Q: The target is a plasmid stabilization system protein from unclassified Candidatus Omnitrophota: MNILFTKAFDAEFEALSRPLQEKSRKTLDTFLRCYESRRFPKGLRIHKCGPFLSLSVTMQYRIFVLPVEGGLSFVFIGSHNDADRYLKK

The starting binder is an antibody Fv: VH: QVQLLQSGAELVRPGASVTLSCKASGYTLTKHGIHWVKQTPVRGLDWIGAFDAEDGVTASNQKVKGRAILTADKSSSTAYMELRSLTSEDSAVYYCTRYGKGIGMDVWGTGTTVTVSS VL: DVLMTQTPLSLPVSLGGQASISCRSSQSLRIFKTTPRFEWYLQKPGQSPKLLIYKASNRASGVPDRFSGSGSGTDFTLKISRVETEDLGVYYCFQYVHGTDTFGGGTKLEIK

Co-folded model of the target and the binder:
């Protein structure tokens, strides 16, 4: 399975505080470990948002994942306000 | 001018706790993470952990997990580290530092000396 | 944990000379296909540490261009041309790739 990270995602991730980077990394690791089985732990909140899966990192921070043929593309990480703006594009 | 002002020296007994303070001025505390770093002559610099005052998220060194409690008070622009169950190995200089997003630990406090003696 | 091995432990140098400090990590310091999660710090005698280099090669604000950092995988180097008395102190490398962030053991730059 191909895992891709867009340049925008990488830049947004690097702009996070170190604790948010670590929590985001753990969220990504859990999601990727569980994705093939589709059996996610209760603490990992996932929502469908249009074409994206939205992962909650905190009450304020979201990751958008775009399922694509042969893999997953990580396209956004940011606050819920930035996520709302992203979805309106 | 951006500054981190740390509390004064502490002399404590083994088994006790200490709370160190770090007052931020010249910037908004919630805009950057606060890191804590331990220094001894033998080990040099050791990263303890980091706290994001906006979201309340902590990352910490496994060696001190459960003993180091990182917090902040937004109204006073002050970050805190409580270190519990002190031993002589905790005798050190402790720095707070600001992590400039996308840069690194770009502003450092002056350090607080903690001495643990029986 | 990522281990950071810093060499040499002590580096005597002549004023105006050149210094080279090495830091090796036990694993790659890249999470994605981004810049290395690697920094250099200097602690001058009696002072708090200061950021010198971030993302392996970018000089922090106010750092002279005689300081240069390089490296991309597990091997990183800090070079100092025309060493001045202001450069004396202990240099630390630092990684934050994932897990627990760690410093190297330090390199004391001193005059011969």

How does it sit on the target?

A: Every structure and outcome here is a model's prediction, untested by experiment. Binder residues carry H: for the heavy chain or L: for the light, target residues have no prefix, and numbering runs sequentially along each chain.

The Fv covers a mostly helical surface. In the CDR-H2 loop, H:Ala50, H:Val57 and H:Ala59 gather around Pro19, while H:Asp52 hydrogen-bonds to Ser17. Arg18 lies against H:His35 and L:Tyr96 and forms a salt bridge with L:Asp101. From CDR-L1, L:Phe32 reaches a patch around Phe13, and L:Arg37 pairs with Glu14.

Q: L:Phe32 rests against Phe5, Phe9, Asp10, Phe13 and Leu28. Is L:F32Y expected to increase affinity for the target?

A: No; a decrease is expected. The variant cannot be placed with confidence, so the reason is uncertain, but burying a hydroxyl in this largely hydrophobic patch may be costly.

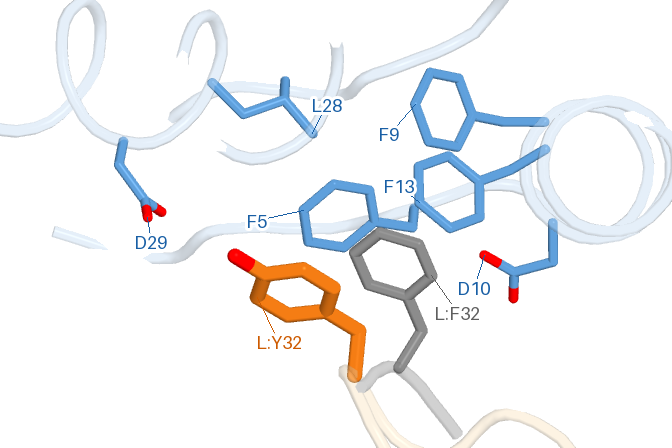
L:F32Y is shown near Phe5, Phe9, Phe13 and Leu28, with the old side chain gray, the new one orange and target residues blue. Only one of the repeated predictions is pictured each time, with dashes for its possible hydrogen bonds; the description keeps to bonds found in a majority of the models.

Q: H:Gly102 in CDR-H3 grazes Glu14, and L:Phe32 occupies that hydrophobic patch. Is the interaction likely to be reinforced by H:G102Y/L:F32G?

A: No, it is predicted to be undermined, and no reliable pose emerges. Removing the phenyl ring plausibly sacrifices packing, although the bulky new tyrosine could also be responsible.

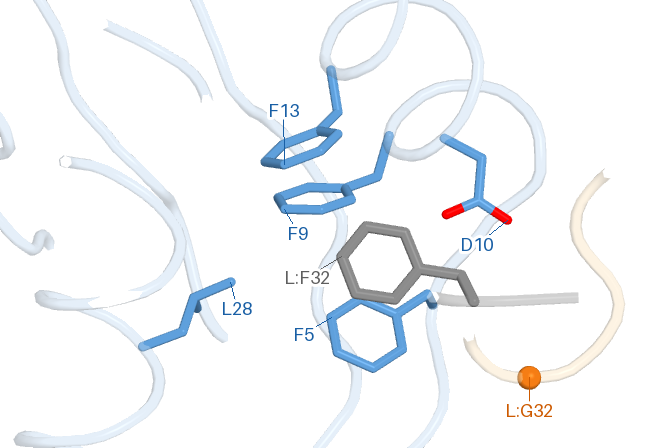
L:F32G is shown with Phe5, Phe9, Asp10, Phe13 and Leu28.

Q: L:Asp101 in CDR-L3 makes the salt bridge to Arg18. Would you rate L:D101T as positive, negative or null for affinity?

A: Negative, the predictions suggest. The new contacts are uncertain, but neutral threonine cannot form a salt bridge, which probably leaves the arginine's charge less well balanced.

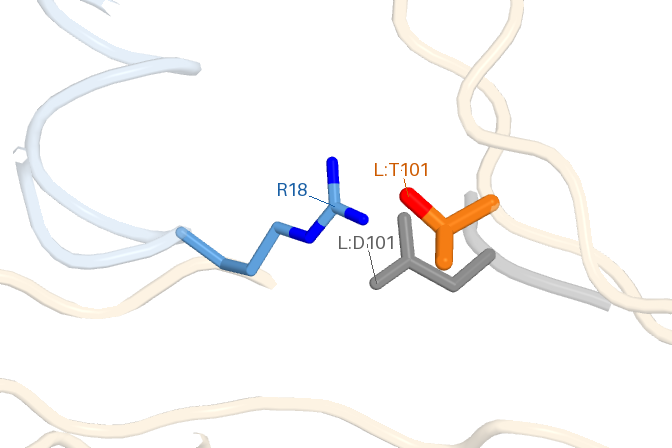
L:D101T is shown beside Arg18.

Q: L:Thr35 in CDR-L1 has no consistent contact with the target. Does L:T35N reduce affinity?

A: No, predicted affinity seems steady. Asparagine only brushes Glu14, apparently too lightly to matter. The starting design remains the running best.

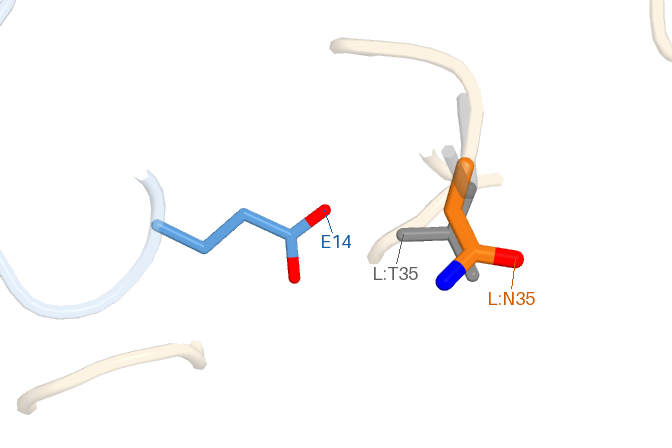
L:T35N is shown beside Glu14.

Q: L:Ile31, in the same loop, leans on Phe13. Is L:I31Q expected to increase affinity?

A: Yes, an increase is expected, and this becomes the running best. Glutamine leans on Phe13 too, so the contacts do not explain the gain. A polar tip might be more comfortable at the edge of the patch.

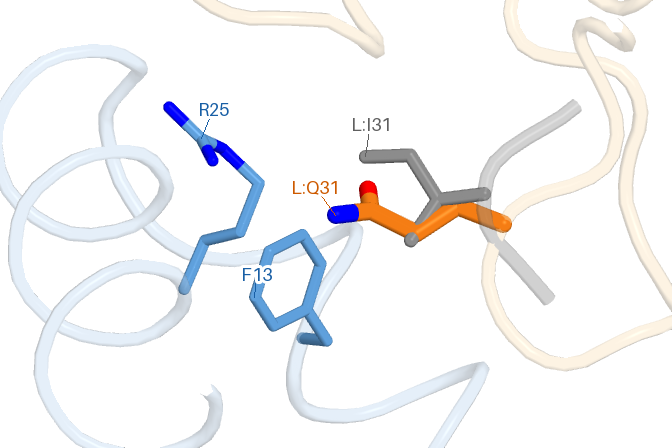
L:I31Q is shown with Phe13 and Arg25.

Q: H:Lys101 in CDR-H3 lies against Ala15. Is H:K101R likely to reinforce the interaction?

A: No, the modelled interaction is left about as it is, so lysine stays. Arginine merely skims Ala15, whose methyl group offers nothing to either positive charge.

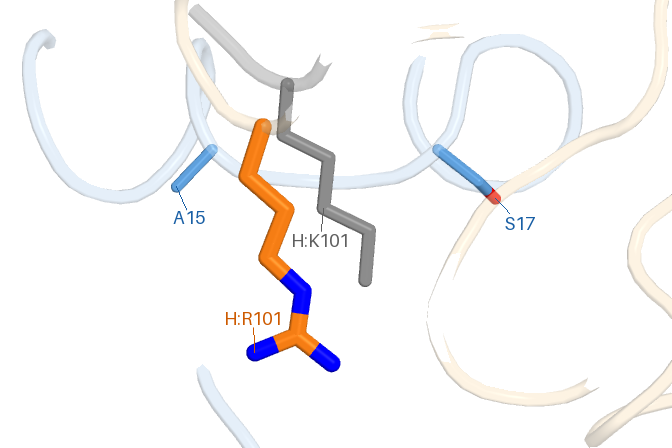
H:K101R is shown with Ala15 and Ser17.

Q: H:Asp55 in CDR-H2 makes only glancing contact with Leu20, Gln60 and Tyr61 in the running best. Is H:D55A positive, negative or null for affinity?

A: Positive, by prediction, and it is carried forward. Alanine settles against Leu20. A methyl group probably suits that leucine better than a carboxylate, which is costly to strip of water when it has no firm polar partner.

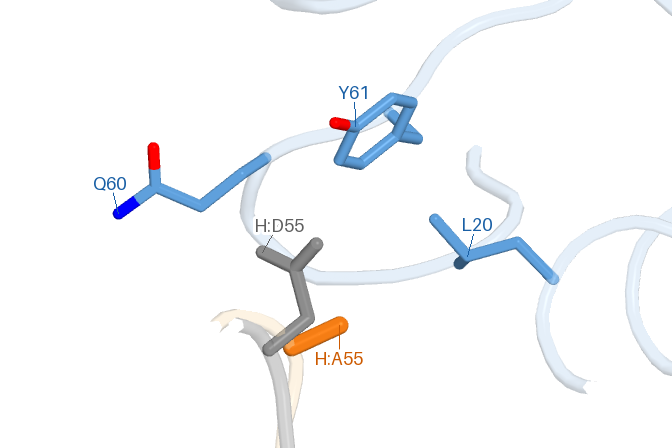
H:D55A is shown with Leu20, Gln60 and Tyr61.

Q: Nearby, H:Ala50 sits against Pro19. Does H:A50V reduce affinity?

A: Yes, predicted affinity drops sharply, and the model finds no dependable pose. Valine adds two methyl groups close to the backbone, and the space beside the proline ring may be too tight for them.

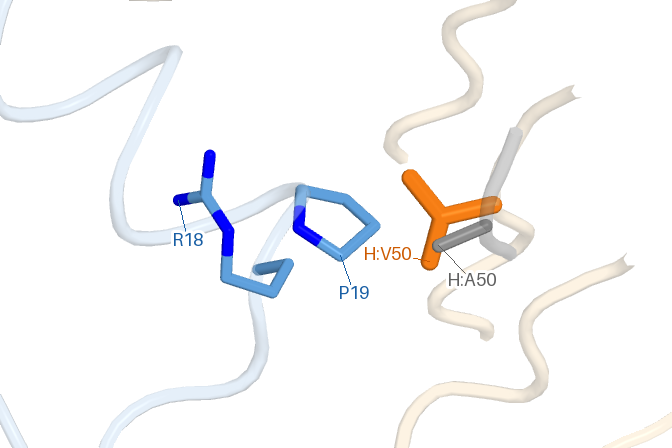
H:A50V is shown with Arg18 and Pro19, the variant overlaid on the earlier design's pose.

Q: H:Tyr99 in CDR-H3 lies alongside Arg18. Is H:Y99E expected to increase affinity?

A: Yes, a rise is expected, and the substitution joins the running best. Glutamate contacts Ser17 and Arg18 and hydrogen-bonds to the Arg18 backbone. Elsewhere, L:Glu39 gains a salt bridge to Arg18, L:Arg37 a hydrogen bond to Gln21, and the L:Gly99 backbone one to Glu22. In exchange, L:Phe32 leaves Phe9, and L:Thr34 and L:Thr35 lose hydrogen bonds to Asp10. The richer polar network around Arg18 seems to outweigh those losses.

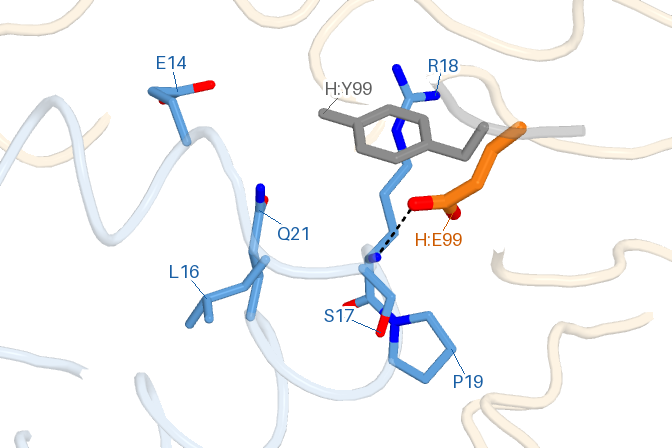
H:Y99E is shown with Ser17, Arg18, Pro19 and their neighbours.

Q: L:His98 in CDR-L3 rests on Arg25. Is the interaction likely to be reinforced by L:H98G?

A: No, it is predicted to stay much the same, and histidine is kept. Glycine only grazes Glu22 and Arg25, while H:Ala55 loses its contact with Leu20 and L:Arg37 its bond to Gln21. The histidine ring appears dispensable.

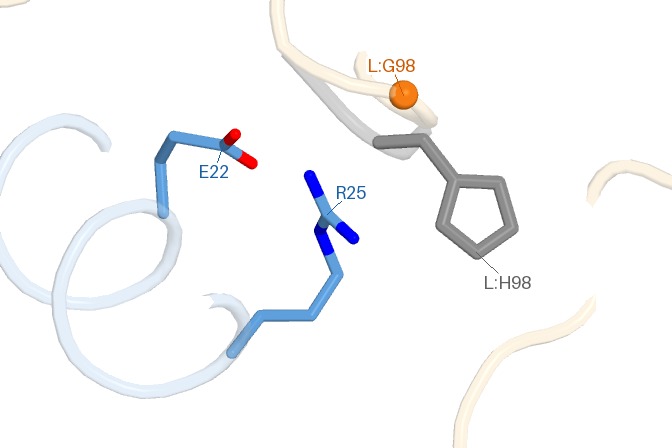
L:H98G is shown with Glu22 and Arg25.

Q: H:Lys101 now scarcely reaches Ala15. In this setting, how does H:K101R rate for affinity: positive, negative or null?

A: Null is the prediction, so it is not adopted. Arginine makes the same faint contact, and the bond from L:Arg37 to Gln21 disappears. Exchanging positive side chains here seems to matter little.

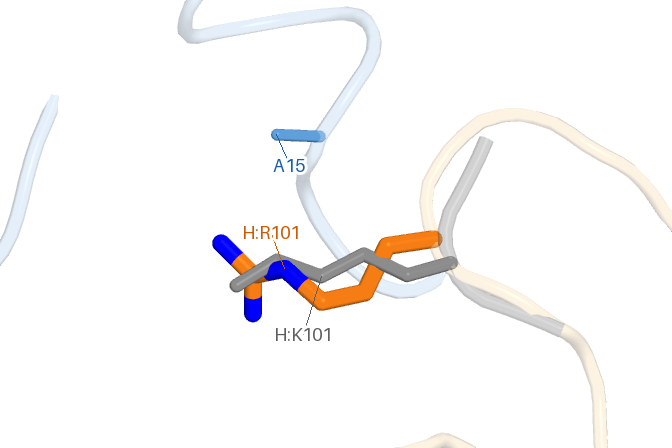
H:K101R is shown beside Ala15.

Q: L:Thr34 in CDR-L1 now sits against Glu14. Does L:T34S reduce affinity?

A: No, computed affinity holds steady, and the running best is unchanged. Serine touches Glu14 more lightly, suggesting that threonine's extra methyl contributes little.

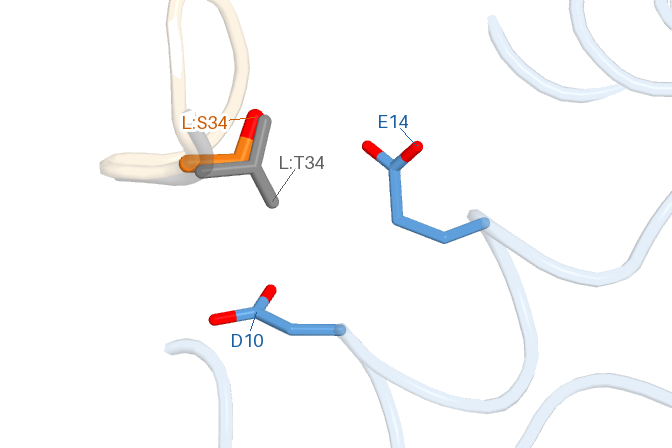
L:T34S is shown with Asp10 and Glu14.

Q: H:Val57 in CDR-H2 contacts Pro19, Leu20 and Lys23, while H:Lys101 brushes Ala15. Is H:V57N/H:K101M expected to increase affinity?

A: No; a large decrease is expected. Asparagine only skims Pro19, Leu20, Lys23 and Thr58, and methionine finds no lasting contact. Trading valine's nonpolar packing for an amide is a plausible cause, but the lysine's charge goes too, and neither substitution is examined alone.

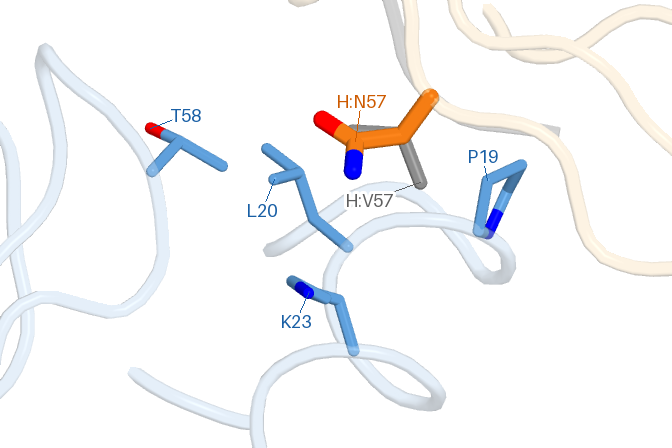
H:V57N is shown with Pro19, Leu20, Lys23 and Thr58.

Q: L:Phe32 currently meets Phe5, Phe13 and Leu28. Is L:F32L likely to reinforce the interaction?

A: No, modelled binding is about the same, and phenylalanine stays. Leucine keeps Phe5 and Phe13 but not Leu28. This suggests that the patch needs a hydrophobic group that fits, which need not be aromatic.

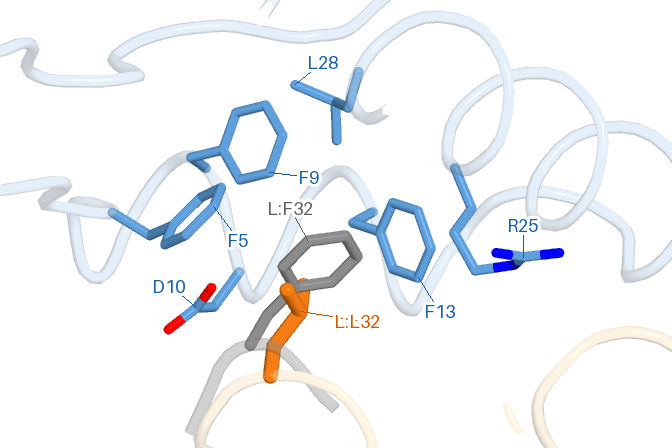
L:F32L is shown with Phe5, Phe9, Phe13 and Leu28.

Q: H:Phe51 in CDR-H2 has only marginal contact with Pro19. Rate H:F51Y as positive, negative or null for affinity.

A: Most likely null, going by the model, so it is left out. Tyrosine's contact is just as marginal, and its hydroxyl apparently finds no partner on the target.

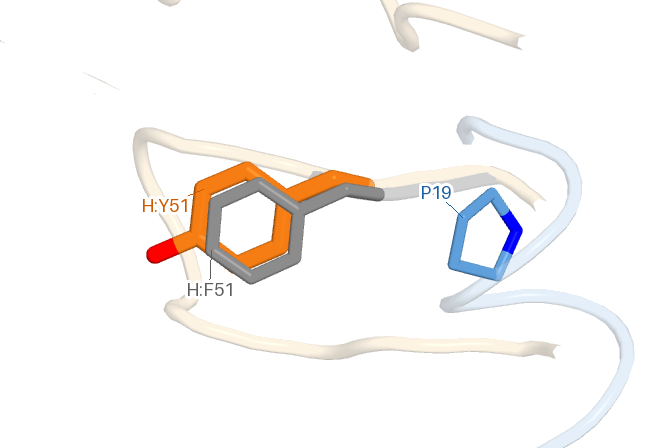
H:F51Y is shown beside Pro19.

Q: H:Gly33 in CDR-H1 just reaches Ser17, and L:Phe32 still meets Phe5, Phe13 and Leu28. Does H:G33H/L:F32I reduce affinity?

A: Yes, predicted affinity falls steeply. Histidine presses against Ser17, Arg18 and Pro19. H:Glu99 gains a salt bridge to Arg18 but loses its hydrogen bond to that residue's backbone and its contact with Ser17. Isoleucine keeps Phe13 but trades Phe5 and Leu28 for Phe9 and Asp10. Crowding by histidine, a poor fit of the beta-branched isoleucine, or both could be to blame.

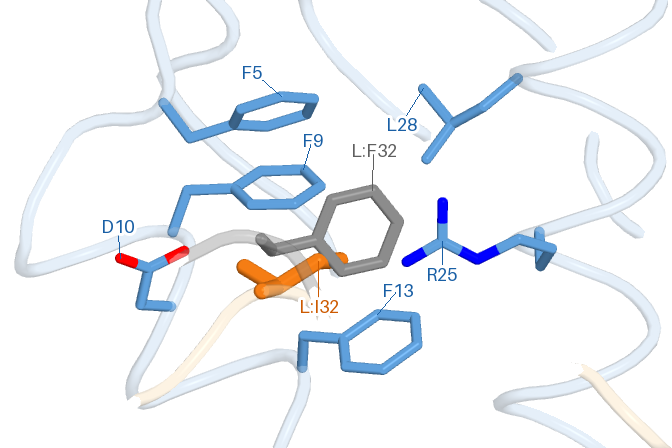
L:F32I is shown with Phe5, Phe9, Asp10, Phe13 and Leu28.

Q: H:Asp52 hydrogen-bonds to Ser17 and lies against both Ser17 and Pro19. Is H:D52S expected to increase affinity?

A: No; it is expected to fall. Serine retains the hydrogen bond and the Pro19 contact but no longer fits closely against Ser17, and L:Arg37 loses its bond to Gln21. Aspartate's reach or charge probably provides something a hydroxyl cannot.

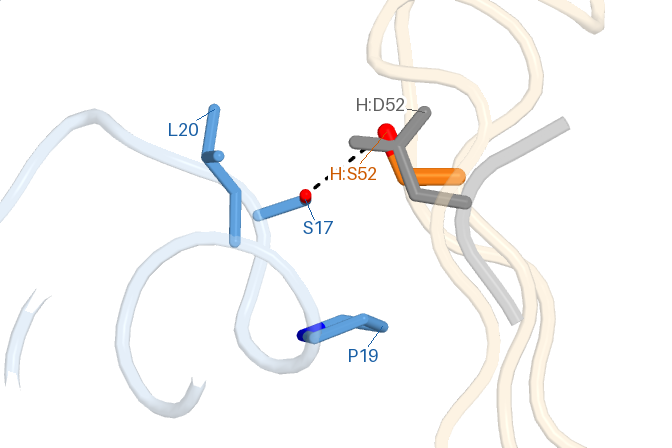
H:D52S is shown with Ser17, Pro19 and Leu20.

Q: H:Gly33 grazes Ser17, and L:Lys33 in CDR-L1 has no stable target contact. Is the interaction likely to be reinforced by H:G33A/L:K33L?

A: Yes, reinforcement is predicted, and both substitutions are kept. Alanine meets Pro19, and leucine lies across Asp10, Phe13 and Glu14, although L:Arg37 gives up its bond to Gln21. Each adds nonpolar packing where there was little, so either or both may account for the gain.

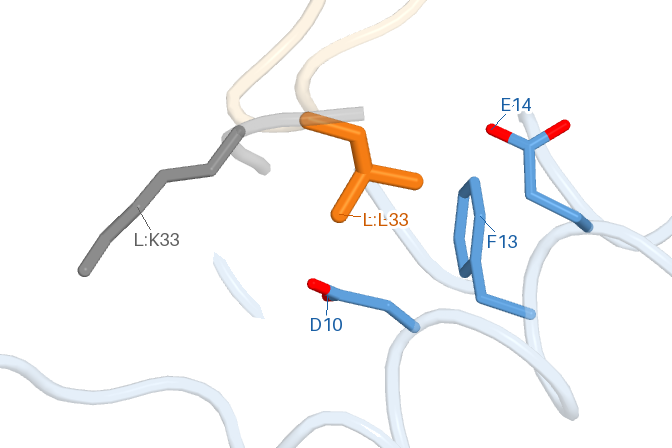
L:K33L is shown with Asp10, Phe13 and Glu14.

Q: Which design is best overall?

A: The one carrying H:G33A/H:D55A/H:Y99E/L:I31Q/L:K33L, which has a confidently modelled interface and is predicted to bind far better than the start.

Its sequence is: VH: QVQLLQSGAELVRPGASVTLSCKASGYTLTKHAIHWVKQTPVRGLDWIGAFDAEAGVTASNQKVKGRAILTADKSSSTAYMELRSLTSEDSAVYYCTREGKGIGMDVWGTGTTVTVSS VL: DVLMTQTPLSLPVSLGGQASISCRSSQSLRQFLTTPRFEWYLQKPGQSPKLLIYKASNRASGVPDRFSGSGSGTDFTLKISRVETEDLGVYYCFQYVHGTDTFGGGTKLEIK

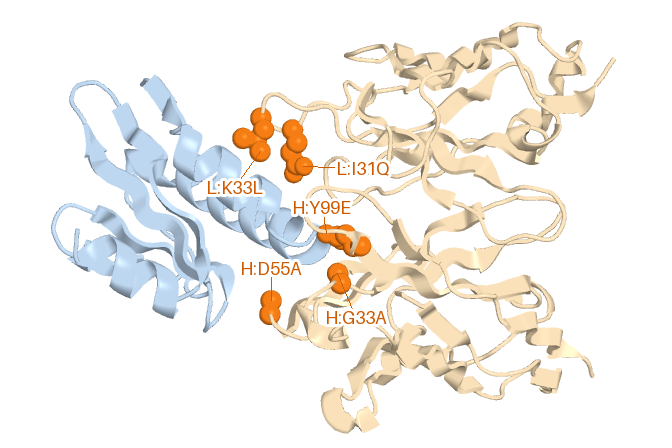
The whole final complex is shown with the target pale blue, the binder pale orange and side chains that differ from the start as orange spheres.

Q: What does this target want from a binder?

A: Around Ser17 and Arg18, the predictions favor acidic side chains: H:Asp52 bonding to the serine, H:Glu99 to the arginine's backbone, and L:Glu39 pairing with its charge. L:Asp101 is preferred over threonine in the starting design, though its salt bridge is absent from the final interface. Glu14 is met by the positive charges of L:Arg37 and L:Lys55.

Around Pro19 and Leu20, they favor compact nonpolar residues, most clearly H:Ala50 and H:Ala55, with H:Val57 and H:Ala33 supported only by paired substitutions. The patch around Phe13 takes L:Phe32 or a leucine in its place, with L:Leu33 alongside and L:Gln31 preferred over isoleucine.

They argue against extra bulk at H:Ala50, a hydroxyl on L:Phe32 and shortening H:Asp52 to serine. Less certainly, because each comes paired with another change, they also discourage a polar replacement for H:Val57, a large residue in place of H:Ala33, and glycine or isoleucine in place of L:Phe32.